The starting design is a nanobody set against a bacterial protein with a type IV Mrr restriction endonuclease domain.

Target sequence: MRIPMLTENDVIKFVCKQLEKEGFEISQQLNTSQVGIDIIAQSKSGSQCYVEAKGATSSKFWSSRFEKGFSKSQVKTHIGVALVAAFKVKDTYPEHESIIAIPNNDSHRQMVQSMRGPIKASGIKVWLISNDGRVDKFI

Starting nanobody: QVQLVESGGGLVQAGGSLRLSCAASGSSSPFFLMGWYRQAPGKQRELVAAISISEDTYYADSVKGRFTLSRDNAKNTVYLQMNSLKPEDTAVYYCNVYSSEQYWGQGTQVTVSS

This is the structural model for those sequences.
Amino acid sequence: MRIPMLTENDVIKFVCKQLEKEGFEISQQLNTSQVGIDIIAQSKSGSQCYVEAKGATSSKFWSSRFEKGFSKSQVKTHIGVALVAAFKVKDTYPEHESIIAIPNNDSHRQMVQSMRGPIKASGIKVWLISNDGRVDKFI
Amino acid sequence: QVQLVESGGGLVQAGGSLRLSCAASGSSSPFFLMGWYRQAPGKQRELVAAISISEDTYYADSVKGRFTLSRDNAKNTVYLQMNSLKPEDTAVYYCNVYSSEQYWGQGTQVTVSS
Repeated sequence: MRIPMLTENDVIKFVCKQLEKEGFEISQQLNTSQVGIDIIAQSKSGSQCYVEAKGATSSKFWSSRFEKGFSKSQVKTHIGVALVAAFKVKDTYPEHESIIAIPNNDSHRQMVQSMRGPIKASGIKVWLISNDGRVDKFI
Repeated sequence: QVQLVESGGGLVQAGGSLRLSCAASGSSSPFFLMGWYRQAPGKQRELVAAISISEDTYYADSVKGRFTLSRDNAKNTVYLQMNSLKPEDTAVYYCNVYSSEQYWGQGTQVTVSS
């Protein structure tokens, strides 16, 4: 039996649900075909969250050509792109939250863990998203 | 503990319609994947339709255009609208949901008479 893996759109949906649970209103939610920040949310107090999301796979579990998750090299590239976006958010909106949301699996976790100190020092947050929608605020 | 309650099966004449429902309890968050499998006597269980949390849908070729899958995340419920039913749609239909684990319903019989 193949283990289903989250696409980027699945991660985005779970993150939006978590933000709503925390009292945020979603002002922007893009899919993979749209350009811009994946998620923008605002609390009642005026705090804003800017989230860049990445998935574990581009394929759906029901596809006859379902591929395994992204390779270690692909994960590195995706996290690199997410870090660029997250740093730009911190530069533009230093008082607001800059969040990278990624699947809770070994390859993604190990990649960000290898850079934990610099990521934390920059004020960027890292959320790990599980298949059951649980969010682990990892960094 | 996750529990699945299926409803809406029964006997119907060819060309008719049925609506299957599956309500999941015991989970505070929406399921990653929800869907329906079916198994006819002497056949292997096959995926009929599935829908993800991001609402991407899949339909088996044999049911495309006739069956419509939807989900209500607030109620943790998945619906299968089955139109233009054919005798070959006769099977036990099983609700299936996935999060960190896979859960199955007990099955509901759908019988389409000619």

Numbering runs sequentially along each chain rather than by an antibody scheme. The binder's CDR1 places F32 between the target's N-terminal loop and the helix carrying D10 and F14. CDR2 lies along that helix and reaches the target's K60, F61 and W62, while CDR3 touches its P4 and D132.

All structures and outcomes here are computed, not measured. Each step mutates the parent sequence, meaning the best design so far.

Q: The binder's F32 nestles among target P4, M5, L6, D10, F14 and N131, and its S54 touches N9 and hydrogen-bonds to D10. Does F32V/S54Y strengthen predicted binding?

A: No, predicted binding gets far weaker, and no reliable complex emerges. Valine may underfill the hydrophobic site, or tyrosine may crowd the helix. With two mutations at once, neither can be singled out.

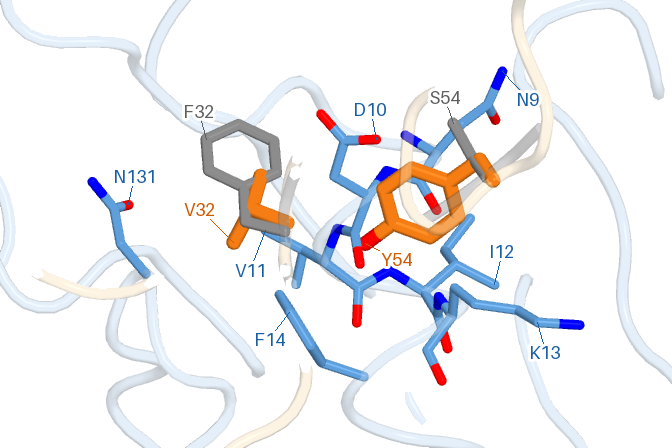
F32V/S54Y overlaid on the parent's pose near target N9, D10, F14 and N131, with old side chains gray, new ones orange and target residues blue. In every panel, a dashed line is a polar contact in that particular model; the description keeps to bonds found in a majority of the models.

Q: The binder's S52 only grazes target D10, and its S100 only grazes D132. Would S52D/S100T hurt how it sticks?

A: Yes, it's predicted to hurt badly, leaving the binder's placement uncertain. Threonine is a modest change, whereas aspartate brings a negative charge near the target's acidic D10, so repulsion is a plausible cause.

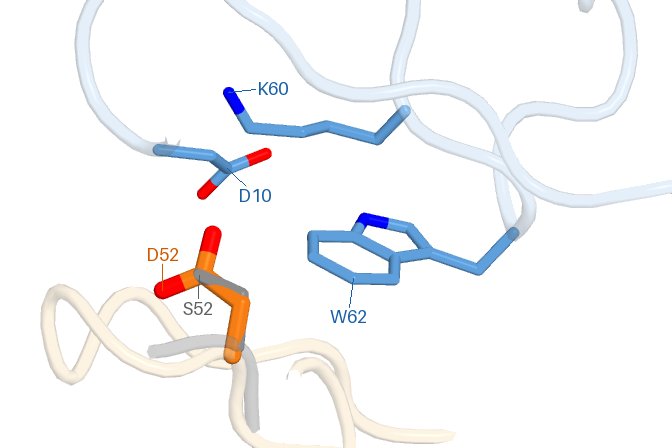
S52D overlaid on the parent's pose, with target D10, K60 and W62.

Q: The binder's A50 rests on target F61, and its I53 lies against D10, K13 and F14. Might the A50G/I53L variant be expected to bind more poorly?

A: Yes, much poorer binding is expected, with no dependable pose. Glycine removes the methyl group that meets F61. Leucine keeps isoleucine's size but branches differently, which may spoil the fit against the helix.

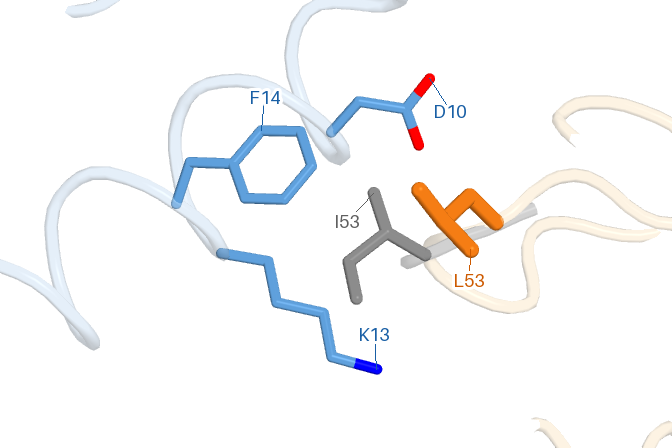
I53L beside target D10, K13 and F14.

Q: Along with I53 on the target's helix, the binder has S99 against target D132. Does I53V/S99L strengthen binding in the model?

A: No, modelled binding gets much weaker, and the binder finds no convincing position. Valine offers the helix one carbon fewer, and leucine puts a greasy group beside a carboxylate that favors polar company. Either could be costly.

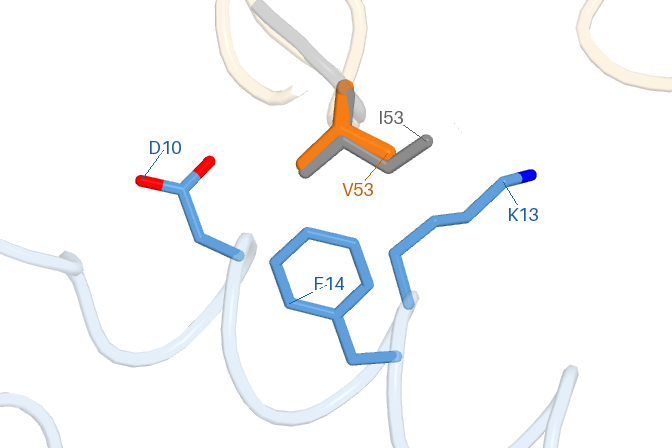
I53V with target D10, K13 and F14.

Q: The binder's P30 brushes target F14 and D132, and its Y98 sits on P4. Would P30W/Y98R hurt binding?

A: Yes, it's predicted to hurt. W30 does reach target K13, F14 and K17, but R98 meets M1 instead of P4, and the binder's F32 loses touch with M5 and D10. Aromatic rings stack well on proline, so giving up that pairing, along with disturbing F32, may outweigh the new contacts.

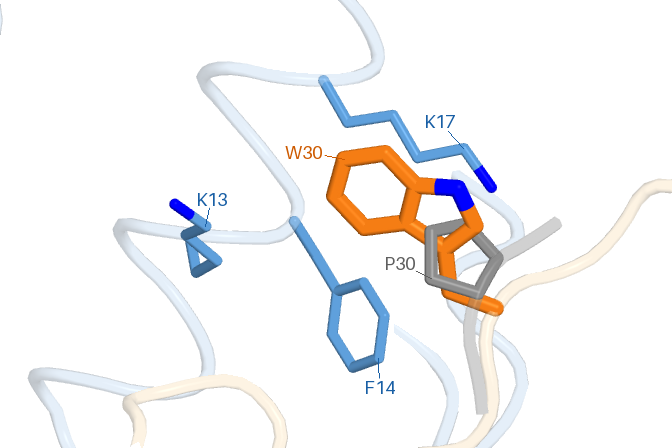
P30W next to target K13, F14 and K17.

Q: The binder's F32 reaches from target P4 across to F14 and N131, while its S99 contacts D132. Might F32P/S99D be expected to bind more poorly?

A: Yes, far poorer binding is expected, and no trustworthy pose is found. Proline constrains the CDR1 backbone and lacks the ring's reach, while D99 may be repelled by the target's D132.

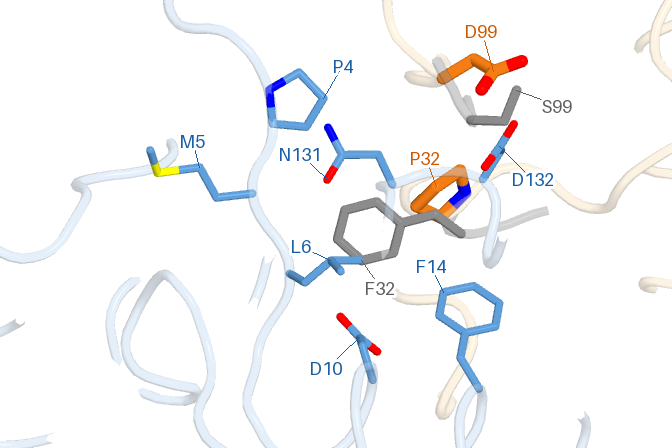
F32P/S99D among target P4, L6, D10, F14, N131 and D132.

Q: The binder's I53 covers target D10, K13 and F14, and neighboring S54 hydrogen-bonds to D10. Does I53V/S54D strengthen the predicted interaction?

A: No, it is predicted to be far weaker, without a well-defined complex. Aspartate would replace a hydrogen-bond donor with a charge that repels D10. However, I53V has now appeared in two losing pairs, so it may share the blame.

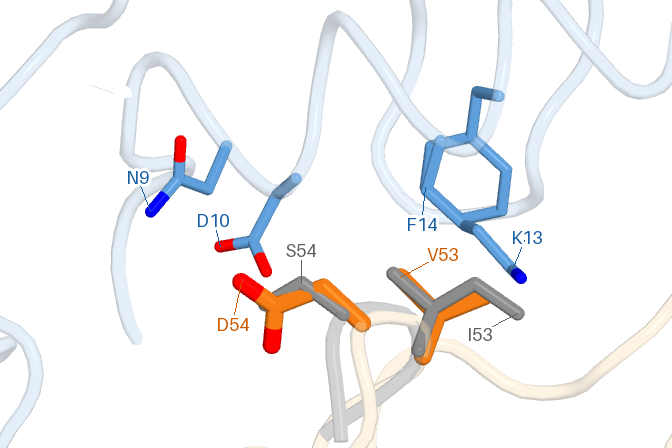
I53V/S54D beside target N9, D10, K13 and F14.

Q: The binder's D56 touches target W62 and forms a salt bridge with K60, while its I53 leans on D10, K13 and F14. Would I53D/D56H hurt binding?

A: Yes, a severe loss is predicted, and the docking becomes unreliable. Histidine cannot supply the negative charge for that salt bridge. Aspartate at 53 might pair with K13, but it also sits by D10 and offers F14 little hydrophobic surface.

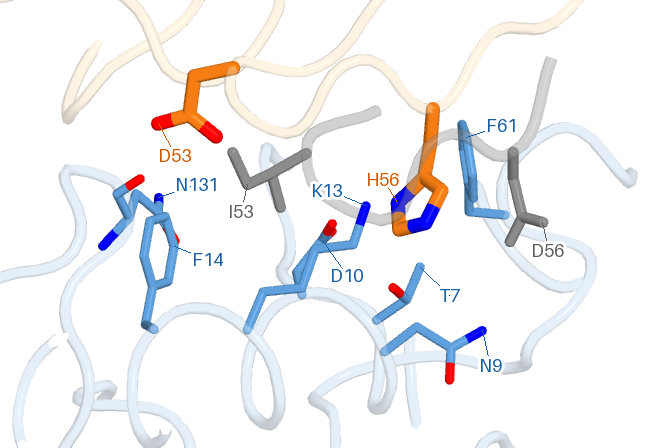
I53D/D56H with target T7, N9, D10, K13, F14 and F61.

Q: The binder's S54 contacts target N9 and D10, and its Y58 lies against W62. Might S54P/Y58N be expected to bind more poorly?

A: Yes, it should bind much more poorly, with no credible pose. Proline has neither a hydroxyl nor a backbone NH to offer D10, and asparagine gives up the aromatic surface facing W62. Both losses may matter.

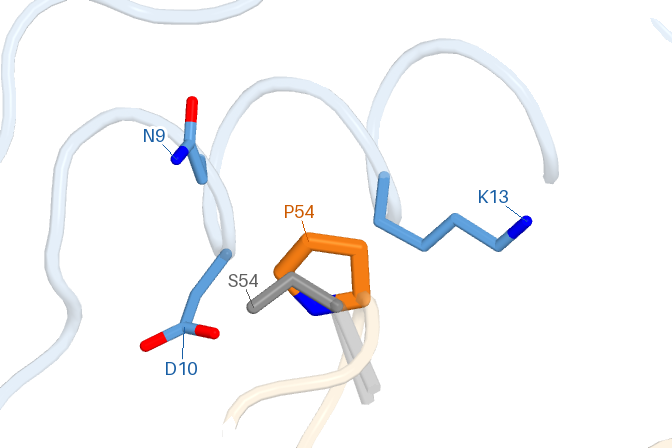
S54P overlaid on the parent's pose, with target N9, D10 and K13.

Q: The binder's F32 sits among target residues including L6, D10 and F14, and its S52 lies at the edge of D10. Does F32Y/S52D strengthen predicted binding?

A: No, predicted binding drops sharply, again without a reliable complex. Tyrosine's hydroxyl may be hard to accommodate in this largely hydrophobic site. Yet S52D also features in an earlier large loss, so its charge could be explanation enough.

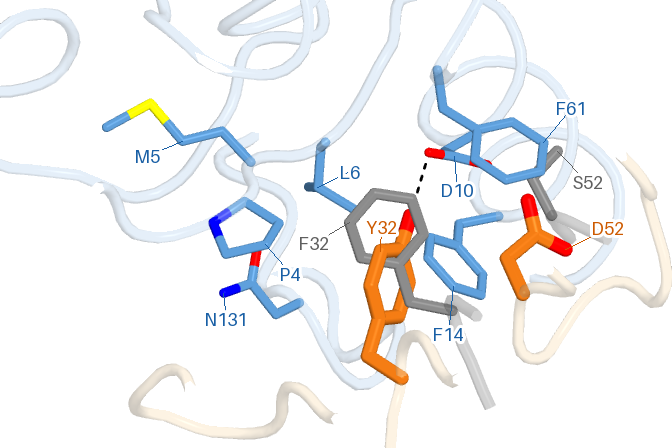
F32Y/S52D near target P4, L6, D10, F14 and F61.

Q: The binder's F32 and Y98 both touch target P4, with F32 also meeting M5, L6, D10, F14 and N131. Would F32L/Y98W hurt binding?

A: No, it is predicted to help, actually, and this variant becomes the parent sequence. L32 keeps all those partners except M5, while W98 spreads over target M1, R2, I3 and P4. Leucine seems sufficient to fill the site, and the broader tryptophan ring may grip the N-terminal loop better, though the gain belongs to the pair.

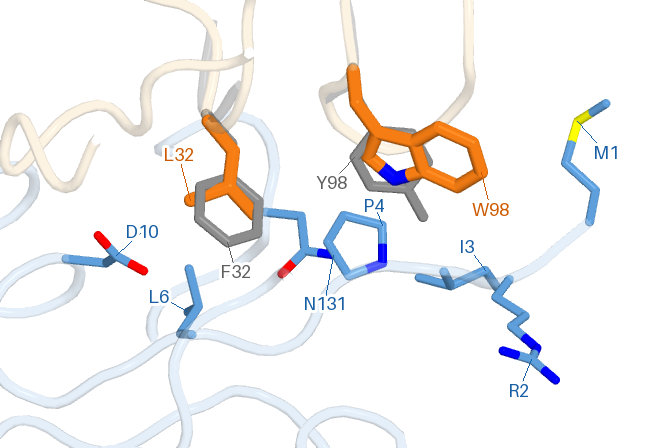
F32L/Y98W against target M1, R2, I3, P4, L6 and D10.

Q: In this parent sequence, the binder's S29 hydrogen-bonds to the backbone of target D132, and its L33 touches P4 and F61. Might S29T/L33W be expected to bind more poorly?

A: Yes, far poorer binding is expected. T29 makes no lasting contact. W33 meets target P4, T7 and W62 and hydrogen-bonds to the M5 backbone, but the binder shifts. Despite new hydrogen bonds to D10, its L32 leaves target F14, and its A50 and S52 leave F61. The bulky ring may be prying the surfaces out of register.

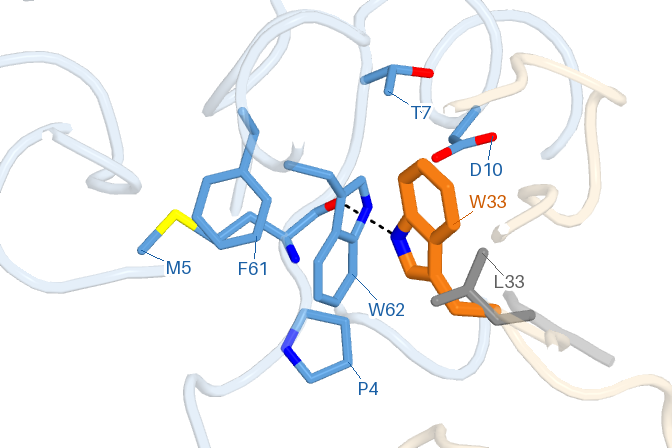
L33W among target P4, M5, T7, F61 and W62.

Q: The binder's I53 rests on target D10, K13 and F14, and its Y58 now contacts both F61 and W62. Does I53Q/Y58L strengthen modelled binding?

A: No, modelled binding gets much weaker. Q53 stays against K13 and F14 and hydrogen-bonds to the D10 backbone, while L58 keeps only W62. The pose moves, separating the binder's L32 from target F14 and its L33 and A50 from F61. New contacts with W62, R65 and F66 apparently cannot offset the lost hydrophobic fit.

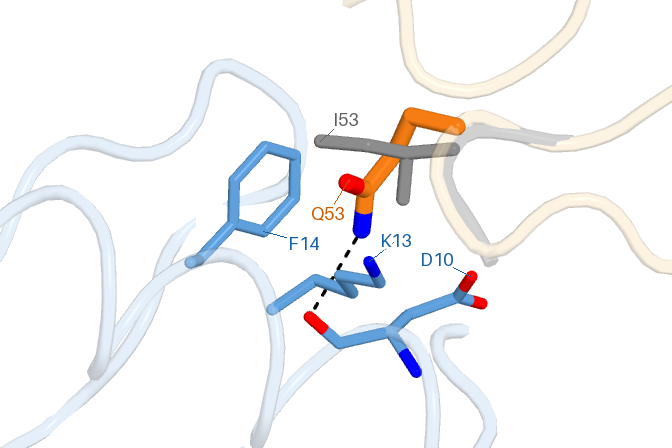
I53Q beside target D10, K13 and F14.

Q: The binder's A50 and S52 both lie against target F61 in the parent sequence. Would A50I/S52L hurt binding?

A: Yes, it's predicted to hurt a great deal. I50 meets target W62 and L52 meets R65. The binder also loses its S29 hydrogen bond, its L33 contact with target F61 and its D56 salt bridge to K60. Two larger side chains so close together may overcrowd CDR2.

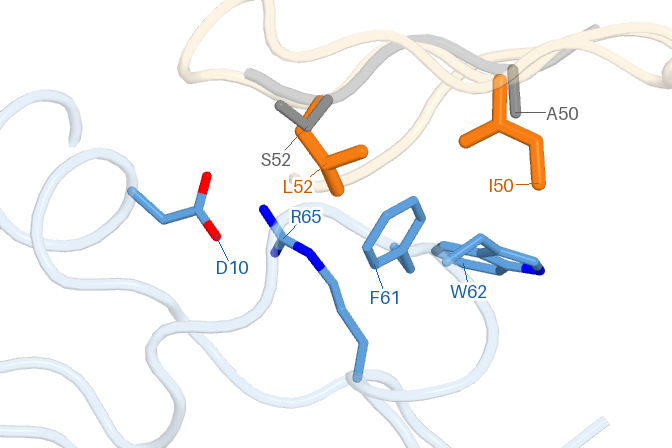
A50I/S52L with target D10, F61, W62 and R65.

Q: The binder's A50 touches target F61, and its S54 touches N9 and hydrogen-bonds to D10. Might A50I/S54G be expected to bind more poorly?

A: No; it should bind better, and it becomes the new parent sequence. The pose shifts away from target F61, and the binder's L33, L47 and I50 gather on W62. Its S29 hydrogen bond goes, but the G54 backbone and S52 both hydrogen-bond to target D10. Glycine may let the loop settle closer to the helix. Since A50I appears in the previous step too, its value evidently depends on the residues at 52 and 54.

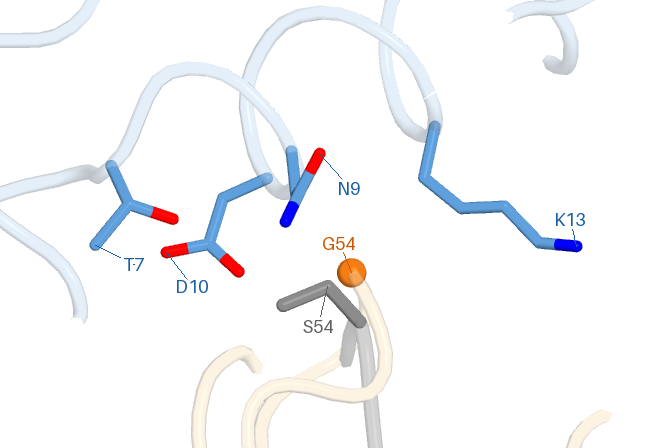
S54G near target T7, N9, D10 and K13.

Q: The binder's S52 now hydrogen-bonds to target D10 and R65, and its G54 backbone bonds to D10. Does S52G/G54S strengthen predicted binding?

A: No, predicted binding gets weaker. S54 regains its contacts with N9 and D10, but G52 holds nothing steadily. The pose shifts: the binder's L33 returns to target F61 and its D56 to K60, while L33 and L47 release W62. The serine hydroxyl seems more useful at 52, where it can bridge two target residues.

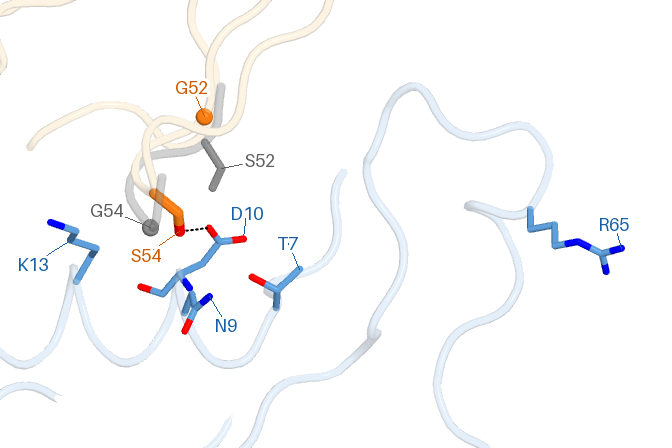
S52G/G54S with target T7, N9, D10, K13 and R65.

Q: The binder's S29 now only skims target D132, and its L32 contacts P4, L6, D10, F14 and N131. Would S29Y/L32I hurt binding?

A: No, the prediction shows no real effect, so the parent sequence stays. Y29 rests on D132, while I32 keeps P4, L6 and F14 but loses D10 and N131. The binder's P30 trades target K17 for F14 and D132, and its I53 lets go of K13. The gains and losses may simply cancel.

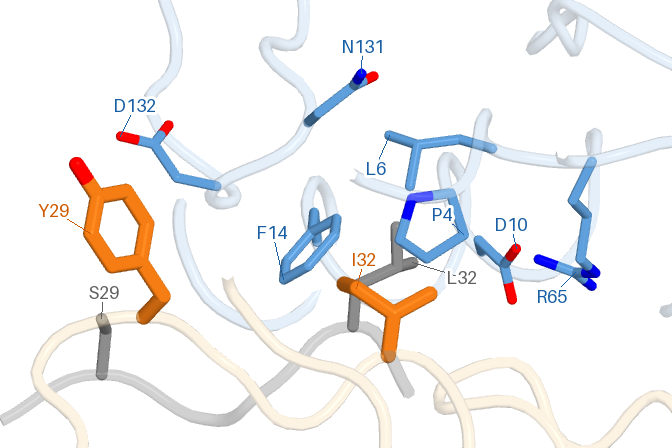
S29Y/L32I among target P4, L6, D10, F14, N131 and D132.

The best design carries F32L/A50I/S54G/Y98W. It has a confidently modelled interface and is predicted to bind far better than the start.

Final nanobody: QVQLVESGGGLVQAGGSLRLSCAASGSSSPFLLMGWYRQAPGKQRELVAIISIGEDTYYADSVKGRFTLSRDNAKNTVYLQMNSLKPEDTAVYYCNVWSSEQYWGQGTQVTVSS

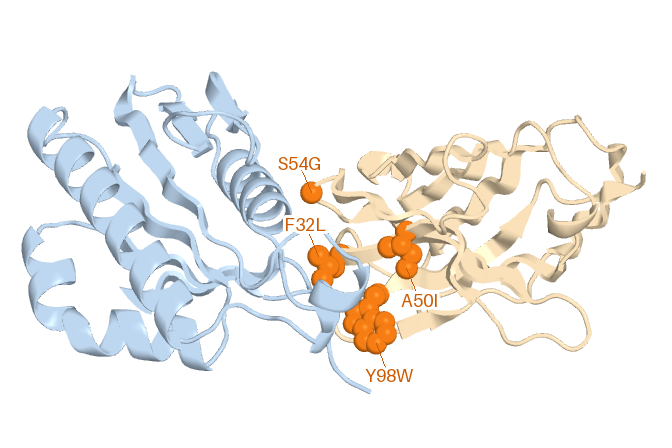
The whole final complex, with the target pale blue, the binder pale orange and side chains that differ from the start as orange spheres.

For this target, the predictions favor hydrophobic cover in three places, though paired mutations leave each residue's share uncertain. By the target's P4, L6 and F14, they favor a medium aliphatic residue such as leucine at binder position 32, with isoleucine kept at 53 against the helix. At target W62, they favor a cluster of the binder's L33, L47, I50 and aromatic Y58. Over target P4 and F66, they favor tryptophan at 98.

Around the target's D10, the predictions favor small hydrogen-bond donors: serine at binder position 52, which also reaches R65, and the backbone of glycine at 54. The binder's D56, although close to the like-charged D10, forms a salt bridge with target R65 and hydrogen-bonds to T7 and N9, while its Y58 bonds to R65 and the S59 backbone.

The modelled losses argue against new acidic residues facing target D10 or D132, bulk at binder positions 33, 52 or 54, proline at 32 or 54, and replacing I53 or the aromatic rings at 58 and 98 with the smaller, polar or charged alternatives tried.